How does a small protein grip a surface where oily and polar side chains sit side by side? This site on the damage-inducible protein DinB from Mucilaginibacter mixes leucine and valine with amides and acids across helices and loops, and polar groups are costly to bury without a partner.

Target sequence: MKDYFLKLLAYDYYANKLILQSIKEMGNPTEPIRLMSHTLGAQQVWLGRCVGDPNAQKGAIWPEWEPDDLYQINEENHQLWVNFLNRETDLNRKVSYVNSKGDSFSDTLSDILAHLVNHGTHHRAQIGQLLKTAELDKLPVTDYIFFIRNMHQSN

Starting binder, a 69-residue minibinder: QSEDEMDRFFRAMARANRRSPNFRFLLRLFAAAAERGNKDALMVILSLFRSMAARRNRKGKRRKRRQSR

Folding the sequences together gives this model.
Amino acid sequence: MKDYFLKLLAYDYYANKLILQSIKEMGNPTEPIRLMSHTLGAQQVWLGRCVGDPNAQKGAIWPEWEPDDLYQINEENHQLWVNFLNRETDLNRKVSYVNSKGDSFSDTLSDILAHLVNHGTHHRAQIGQLLKTAELDKLPVTDYIFFIRNMHQSN
Amino acid sequence: QSEDEMDRFFRAMARANRRSPNFRFLLRLFAAAAERGNKDALMVILSLFRSMAARRNRKGKRRKRRQSR
């Protein structure tokens, strides 16, 4: 189970890099940047919850980052998540947290990991539609199976 | 003694990285890891602070070379 989620996190990081490259090629349009910033900000809020940061709910889920910083934030988020996941022994444990509205939740760690990957795919699809409307000639190939094929070919 | 050295190092790194967009996030994670005694998490976070500081030094050198003629 852990090795499978490590692979999913590697995919999410790789797909975000490709989308960020396409956003840069289009001159960093505002809405794609806002959606990518939200995706990466949510990764930080969730990691804070998983490590028991009492102030995780104060994390910005719509941060106003400079476009050029998103590459480093994506890489740093990935390093932190991989380090966290490698140290976990029970992916079925509950993570207790309080959201920004003060509501209390308890979610399974494996569900949180699945949510992060699904959330990334959701917003990359929104960004892809925005880039297509702006007449980008080639969308990046962010299909999971393409990532898997290339990973096996590199071996 | 190692706590004092860690504190001085952290303060120097925080000053160098104060304007980084990830600084407040890493600071919160560091505080949480320290409170829980999670030394491995502290080392990862310190490594990221060092990487941020090195990246800023490279940006500073590039700007100086462009302006100096």

All structures and binding effects here are model predictions, and experiments might disagree. Each variant is compared with the baseline, the best design so far, beginning with a binder that has no reliable pose on the target.

## Leu48Gln

Does Leu48Gln, in the binder's third helix, gain or lose affinity?

Result: It gains predicted affinity and becomes the baseline. Gln48 rests against target Glu76 and Leu80 and hydrogen-bonds to Gln79. An amide can pair with polar neighbors as leucine cannot, which may help settle the pose.

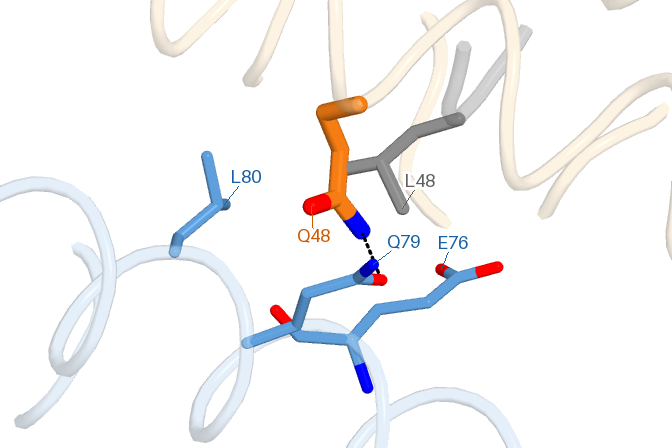
Leu48Gln beside target Glu76, Gln79 and Leu80, with the old side chain gray, the new one orange and target residues blue. Each close-up shows one of several predicted models, with close polar atoms joined by dashes; the text follows the consensus of the predictions, so the two can differ.

## Ala32Ser, Val44Ile and Ser51Val

Are Ala32Ser, Val44Ile and Ser51Val tolerated together?

Result: Yes, predicted affinity even improves, and all three carry forward. In the second helix, Ser32 keeps alanine's contact with target Asp53 and adds a hydrogen bond. In the third, Val44 lay against target Leu80 and Asn83, whereas the larger Ile44 meets Asn83, Phe84 and Arg87. Position 51 only grazes target Gln79 either way. No single edit can claim the gain.

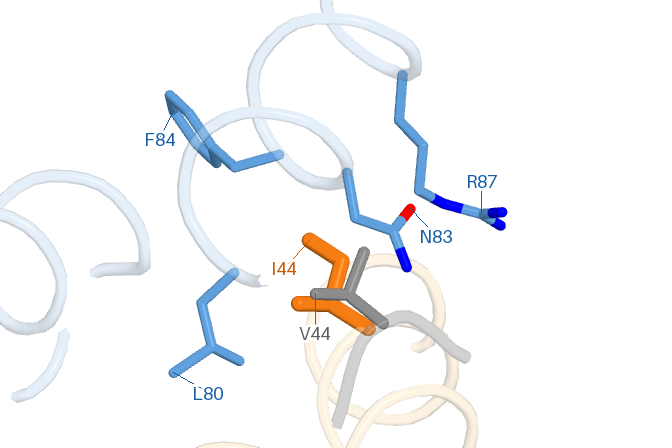
Val44Ile with target Leu80, Asn83, Phe84 and Arg87.

## Arg11Tyr

Does Arg11Tyr bind more or less avidly than the baseline?

Result: About equally, by prediction, so the baseline stays. Neither side chain at this first-helix position keeps contact with the target.

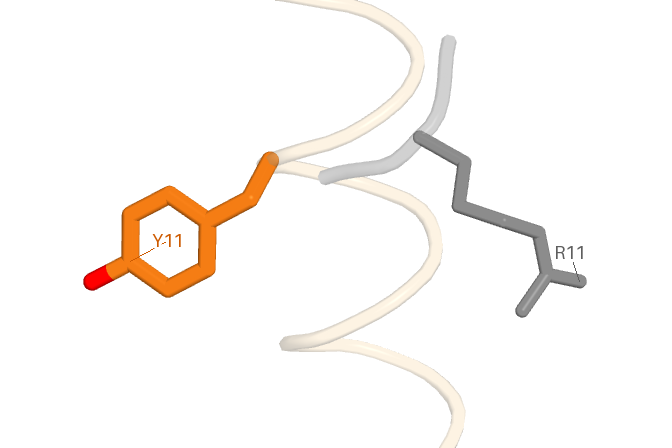
Arg11Tyr, with the old binder laid onto the new pose and no target residue close enough to draw.

## Ser20Thr

Does the loop edit Ser20Thr raise or lower affinity?

Result: Predicted affinity falls, and Ser20 stays. Serine brushes target Gln72, and threonine brushes Glu76 too. Such faint contacts don't explain the loss.

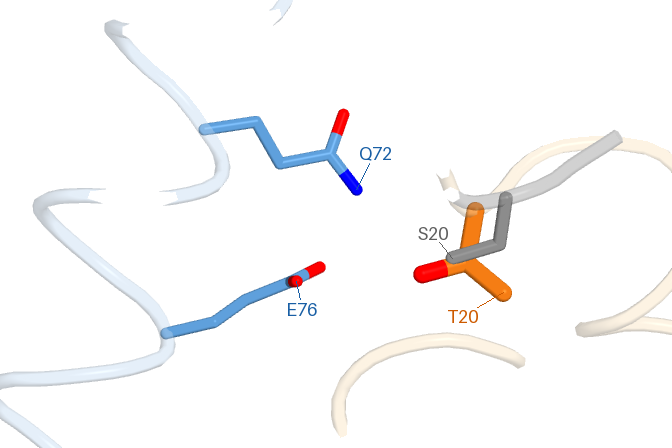
Ser20Thr near target Gln72 and Glu76.

## Ser32Asn, Asn38Ala and Ile44Val

Can the binder take Ser32Asn, Asn38Ala and Ile44Val without losing affinity?

Result: No, predicted affinity drops sharply, with no dependable pose. In the baseline, Ser32 hydrogen-bonds to target Asp53 and loop residue Asn38 to the backbone of target Val51. Alanine cannot make that side-chain bond, and valine shortens Ile44, but their effects can't be separated.

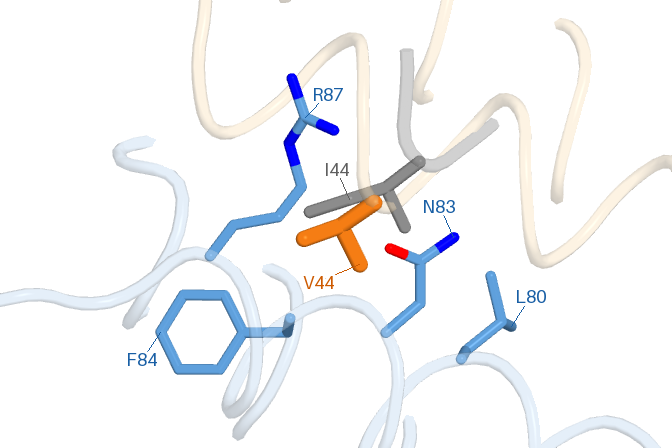
Ile44Val laid onto the earlier pose, with target Leu80, Asn83, Phe84 and Arg87.

## Phe25Leu, Ile44Gln and Lys59Gln

Do Phe25Leu, Ile44Gln and Lys59Gln make binding tighter or looser?

Result: Much looser, in the model, and the pose is uncertain. The edits remove a second-helix ring that lay against target Gln44 and put an amide where isoleucine met target Phe84. Either could cost packing. Lys59, in the third helix, has no lasting target contact in this baseline.

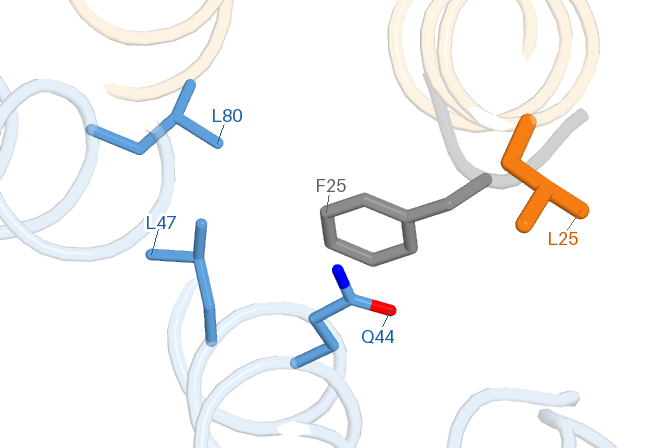
Phe25Leu laid onto the earlier pose, with target Gln44, Leu47 and Leu80.

## Phe25Leu, Arg28Met, Ala41Tyr and Ile44Leu

Is affinity gained or lost with Phe25Leu, Arg28Met, Ala41Tyr and Ile44Leu?

Result: The predicted loss is large, and no clear pose emerges. Methionine cannot keep Arg28's salt bridge to target Asp53, and tyrosine may be too bulky where Ala41 touched target Val51. Positions 25 and 44 also change shape, so the cause stays open.

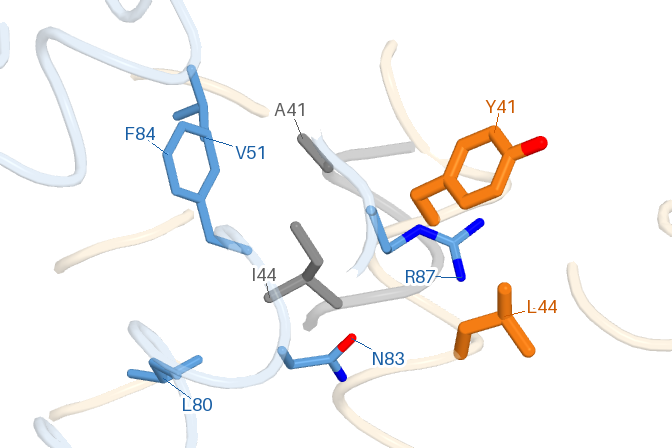
Ile44Leu and Ala41Tyr laid onto the earlier pose, with target Val51, Leu80, Asn83, Phe84 and Arg87.

## Ala16Leu

Is Ala16Leu, in the first helix, tolerated?

Result: Yes, with predicted affinity about unchanged, and the baseline stays. Neither residue engages the target, although binder Pro21 loses touch with target Gln72.

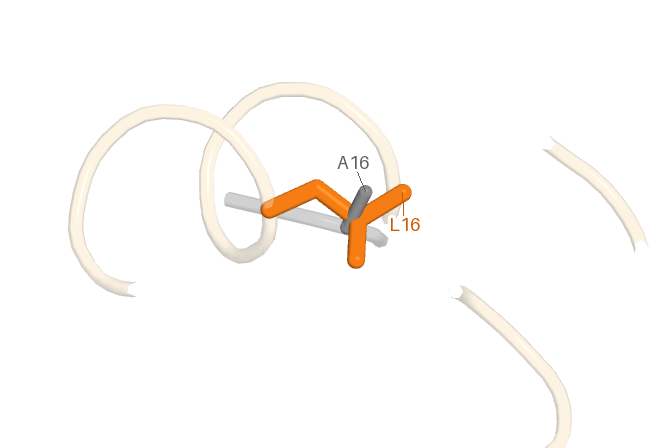
Ala16Leu, with no target residue close enough to draw.

## Arg55Leu

Does Arg55Leu, in the third helix, bind more or less avidly?

Result: More avidly, by prediction, making it the baseline. Arginine's salt bridge to target Glu75 gives way to leucine lying across Glu75, Glu76 and Gln79. These polar side chains have hydrocarbon stems, and covering them may be worth more than an exposed ion pair. Other contacts shift too: binder Pro21 trades target Asp69 and Gln72 for Trp65, and binder Asn22 gains a hydrogen bond to target Asn77.

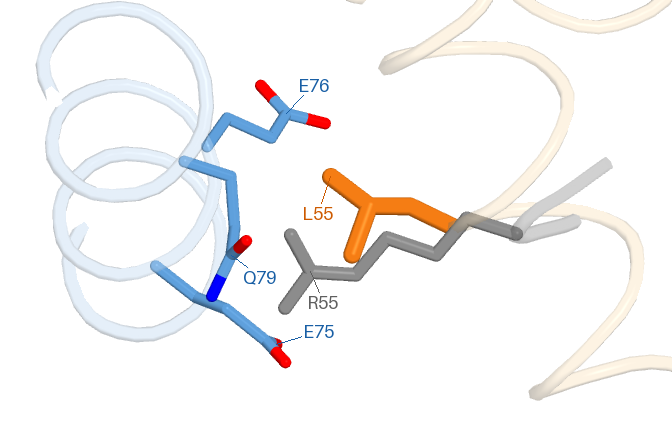
Arg55Leu with target Glu75, Glu76 and Gln79, the old binder laid onto the new pose.

## Arg36Trp

Does Arg36Trp, in the second helix, gain or lose affinity?

Result: It loses predicted affinity heavily and is dropped. Both side chains lean on target Pro54, but only arginine hydrogen-bonds to the backbone of Gly52. This loop seems to suit a long, flexible donor better than a rigid ring.

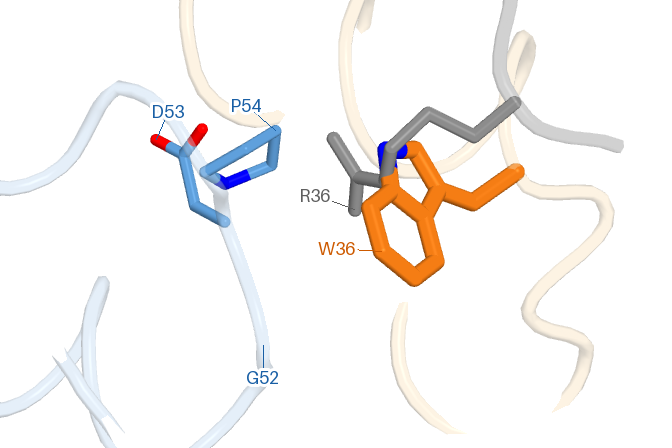
Arg36Trp with target Gly52, Asp53 and Pro54.

## Ser68Arg

Does affinity survive Ser68Arg?

Result: Yes, it is predicted to hold level, and the baseline stays. This tail position has no stable target contact with either residue.

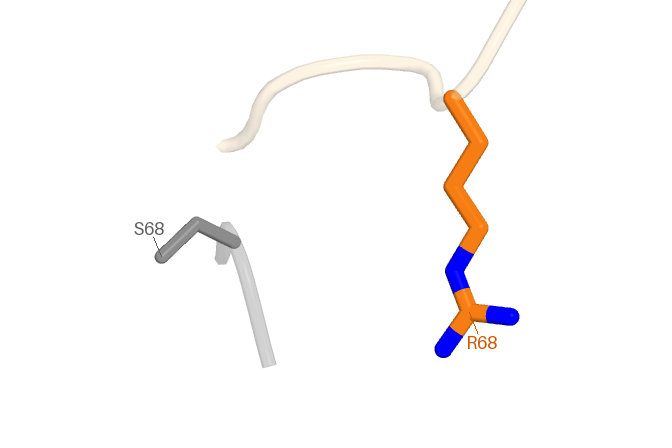
Ser68Arg, with the old binder laid onto the new pose and no target residue close enough to draw.

## Ala16Leu with Leu55 present

Does Ala16Leu bind more or less tightly than the current baseline?

Result: About equally, in the model, so Ala16 remains. Position 16 again stays off the interface. Binder Arg50 comes near the like-charged target Arg87, without evident net cost.

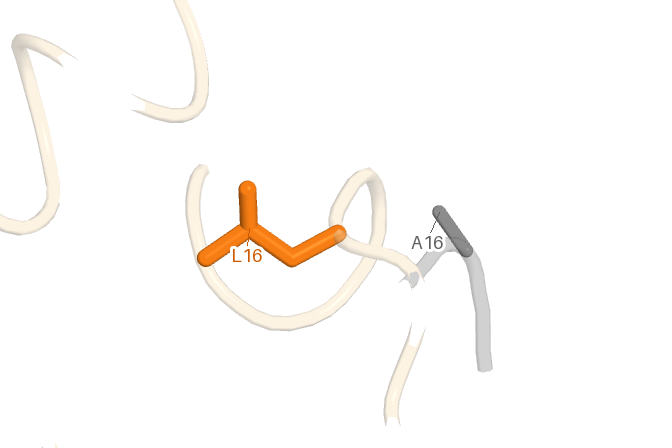
Ala16Leu, with no target residue near enough to show.

## Met52Leu

Does Met52Leu, in the third helix, add or cost affinity?

Result: Neither; predicted affinity is conserved, and the baseline stays. Methionine reaches target Glu76 and Leu80, the shorter leucine only Glu76. Binder Leu55 also slips off target Glu75, so both lost contacts appear dispensable here.

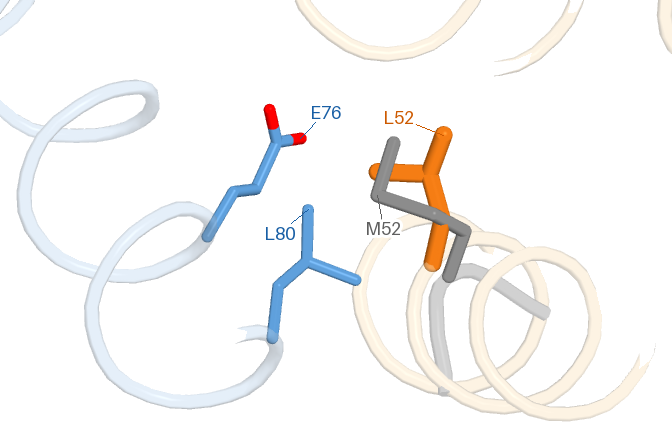
Met52Leu with target Glu76 and Leu80.

## Asn22Val

Is Asn22Val, early in the second helix, tolerated?

Result: Yes, at about the same predicted affinity, leaving the baseline in place. Asparagine hydrogen-bonds to target Gln44, Glu76 and Asn77, while valine simply nestles against Ile73 and Glu76. Hydrophobic burial may offset the lost bonds.

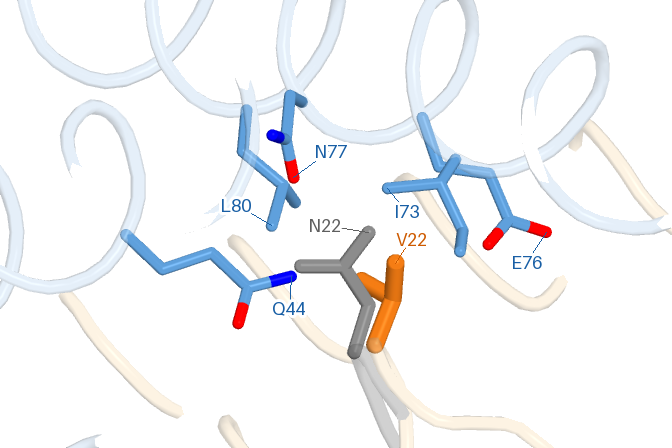
Asn22Val with target Gln44, Ile73, Glu76, Asn77 and Leu80.

## Pro21Phe

Does Pro21Phe bind more or less avidly?

Result: Less avidly, by prediction, so Pro21 stays. Proline sits against target Trp65 and Ile73. Phenylalanine keeps Trp65 but swaps Ile73 for Gln44, and binder Phe25 leaves target Gly48. The compact proline probably fits better, and it also suits the start of a helix.

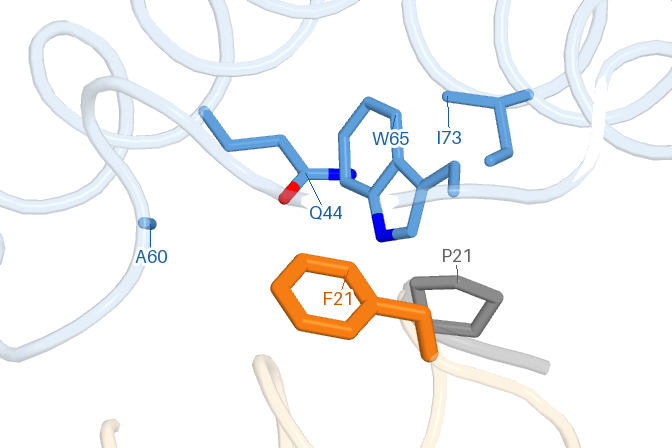
Pro21Phe with target Gln44, Ala60, Trp65 and Ile73.

## Leu29Tyr

Does Leu29Tyr, in the second helix, gain or lose affinity?

Result: Predicted affinity falls steeply, no trustworthy pose remains, and Leu29 stays. Leucine fits against target Gly48, Val51 and Asp53. Glycine lets a neighbor approach the helix closely, and tyrosine is probably too large for that space.

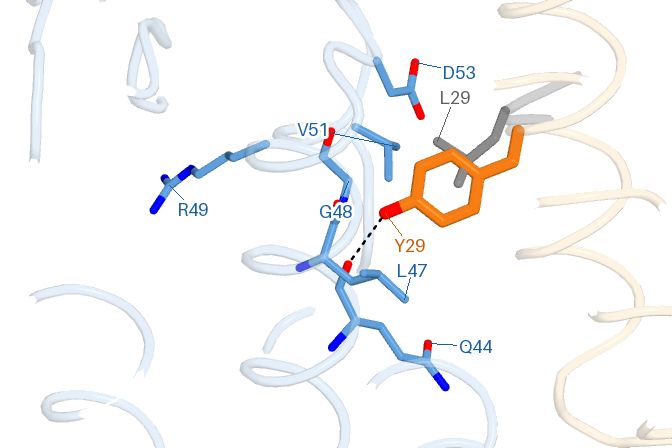
Leu29Tyr laid onto the earlier pose, with target residues including Gly48, Val51 and Asp53.

## Asn22Val, Met52Leu, Leu55Val and Lys59Gln

Are Asn22Val, Met52Leu, Leu55Val and Lys59Gln tolerated together?

Result: Yes, predicted affinity improves, and all four are kept. Val22 and Leu52 make the contacts they made singly, and Val55 covers the same target residues as leucine. Lys59 hydrogen-bonded to target Gln72; Gln59 bonds to both Gln72 and Glu75. Binder Arg62 also gains a salt bridge to Glu75. The edits at 22 and 52 were neutral alone, which points to 55, 59 or the combination.

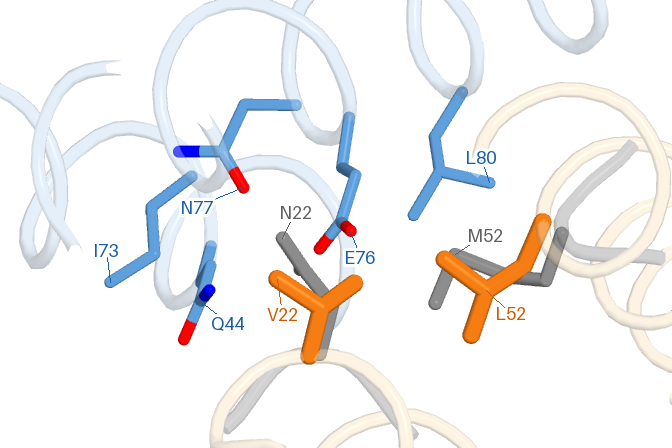
Asn22Val and Met52Leu with target Gln44, Ile73, Glu76, Asn77 and Leu80.

## What this target wants

That variant is the best overall, with a confidently modelled interface and far better predicted binding than the start.

Final binder: QSEDEMDRFFRAMARANRRSPVFRFLLRLFASAAERGNKDALMIILSQFRVLAAVRNRQGKRRKRRQSR

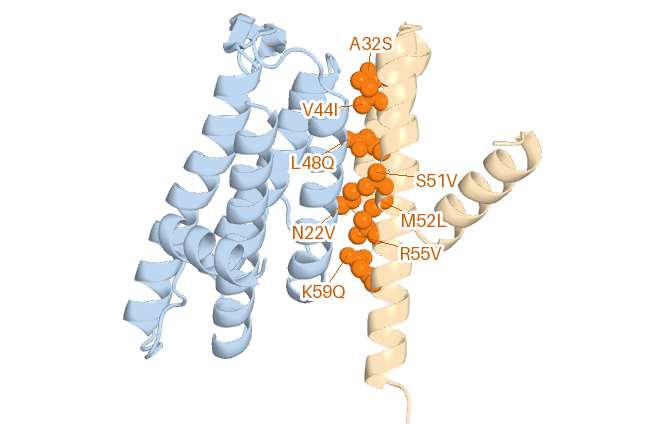
The final complex, target pale blue and binder pale orange, with side chains that differ from the start as orange spheres.

The predictions favor an interface carried by the binder's second and third helices. The second supplies compact Pro21 against target Trp65 and Ile73, Phe25 against Gln44 and Leu47, Leu26 against Leu80, and Leu29 against Gly48 and Val51. Position 22 accepts an amide or a small hydrophobe. Facing the target's loop, the favored residues are a small hydrogen-bond donor at 32 and arginine at 36.

On the third helix, the predictions favor glutamine at 48, which ends up bonded to target Asn83 and the Leu80 backbone, and modest aliphatic side chains at 51, 52 and 55. Binder Ser47, Arg56, Gln59, Arg62 and Arg63 supply polar partners for target Asn83, Glu76, Glu75 and Gln72. Ile44 is a cautious keep: it has no steady contact in the final model, but every variant replacing it fares far worse, always alongside other edits.

The predictions argue against aromatic rings at 21, 29 and 36 and threonine at 20, and show little to gain from the edits tried in the first helix and tail.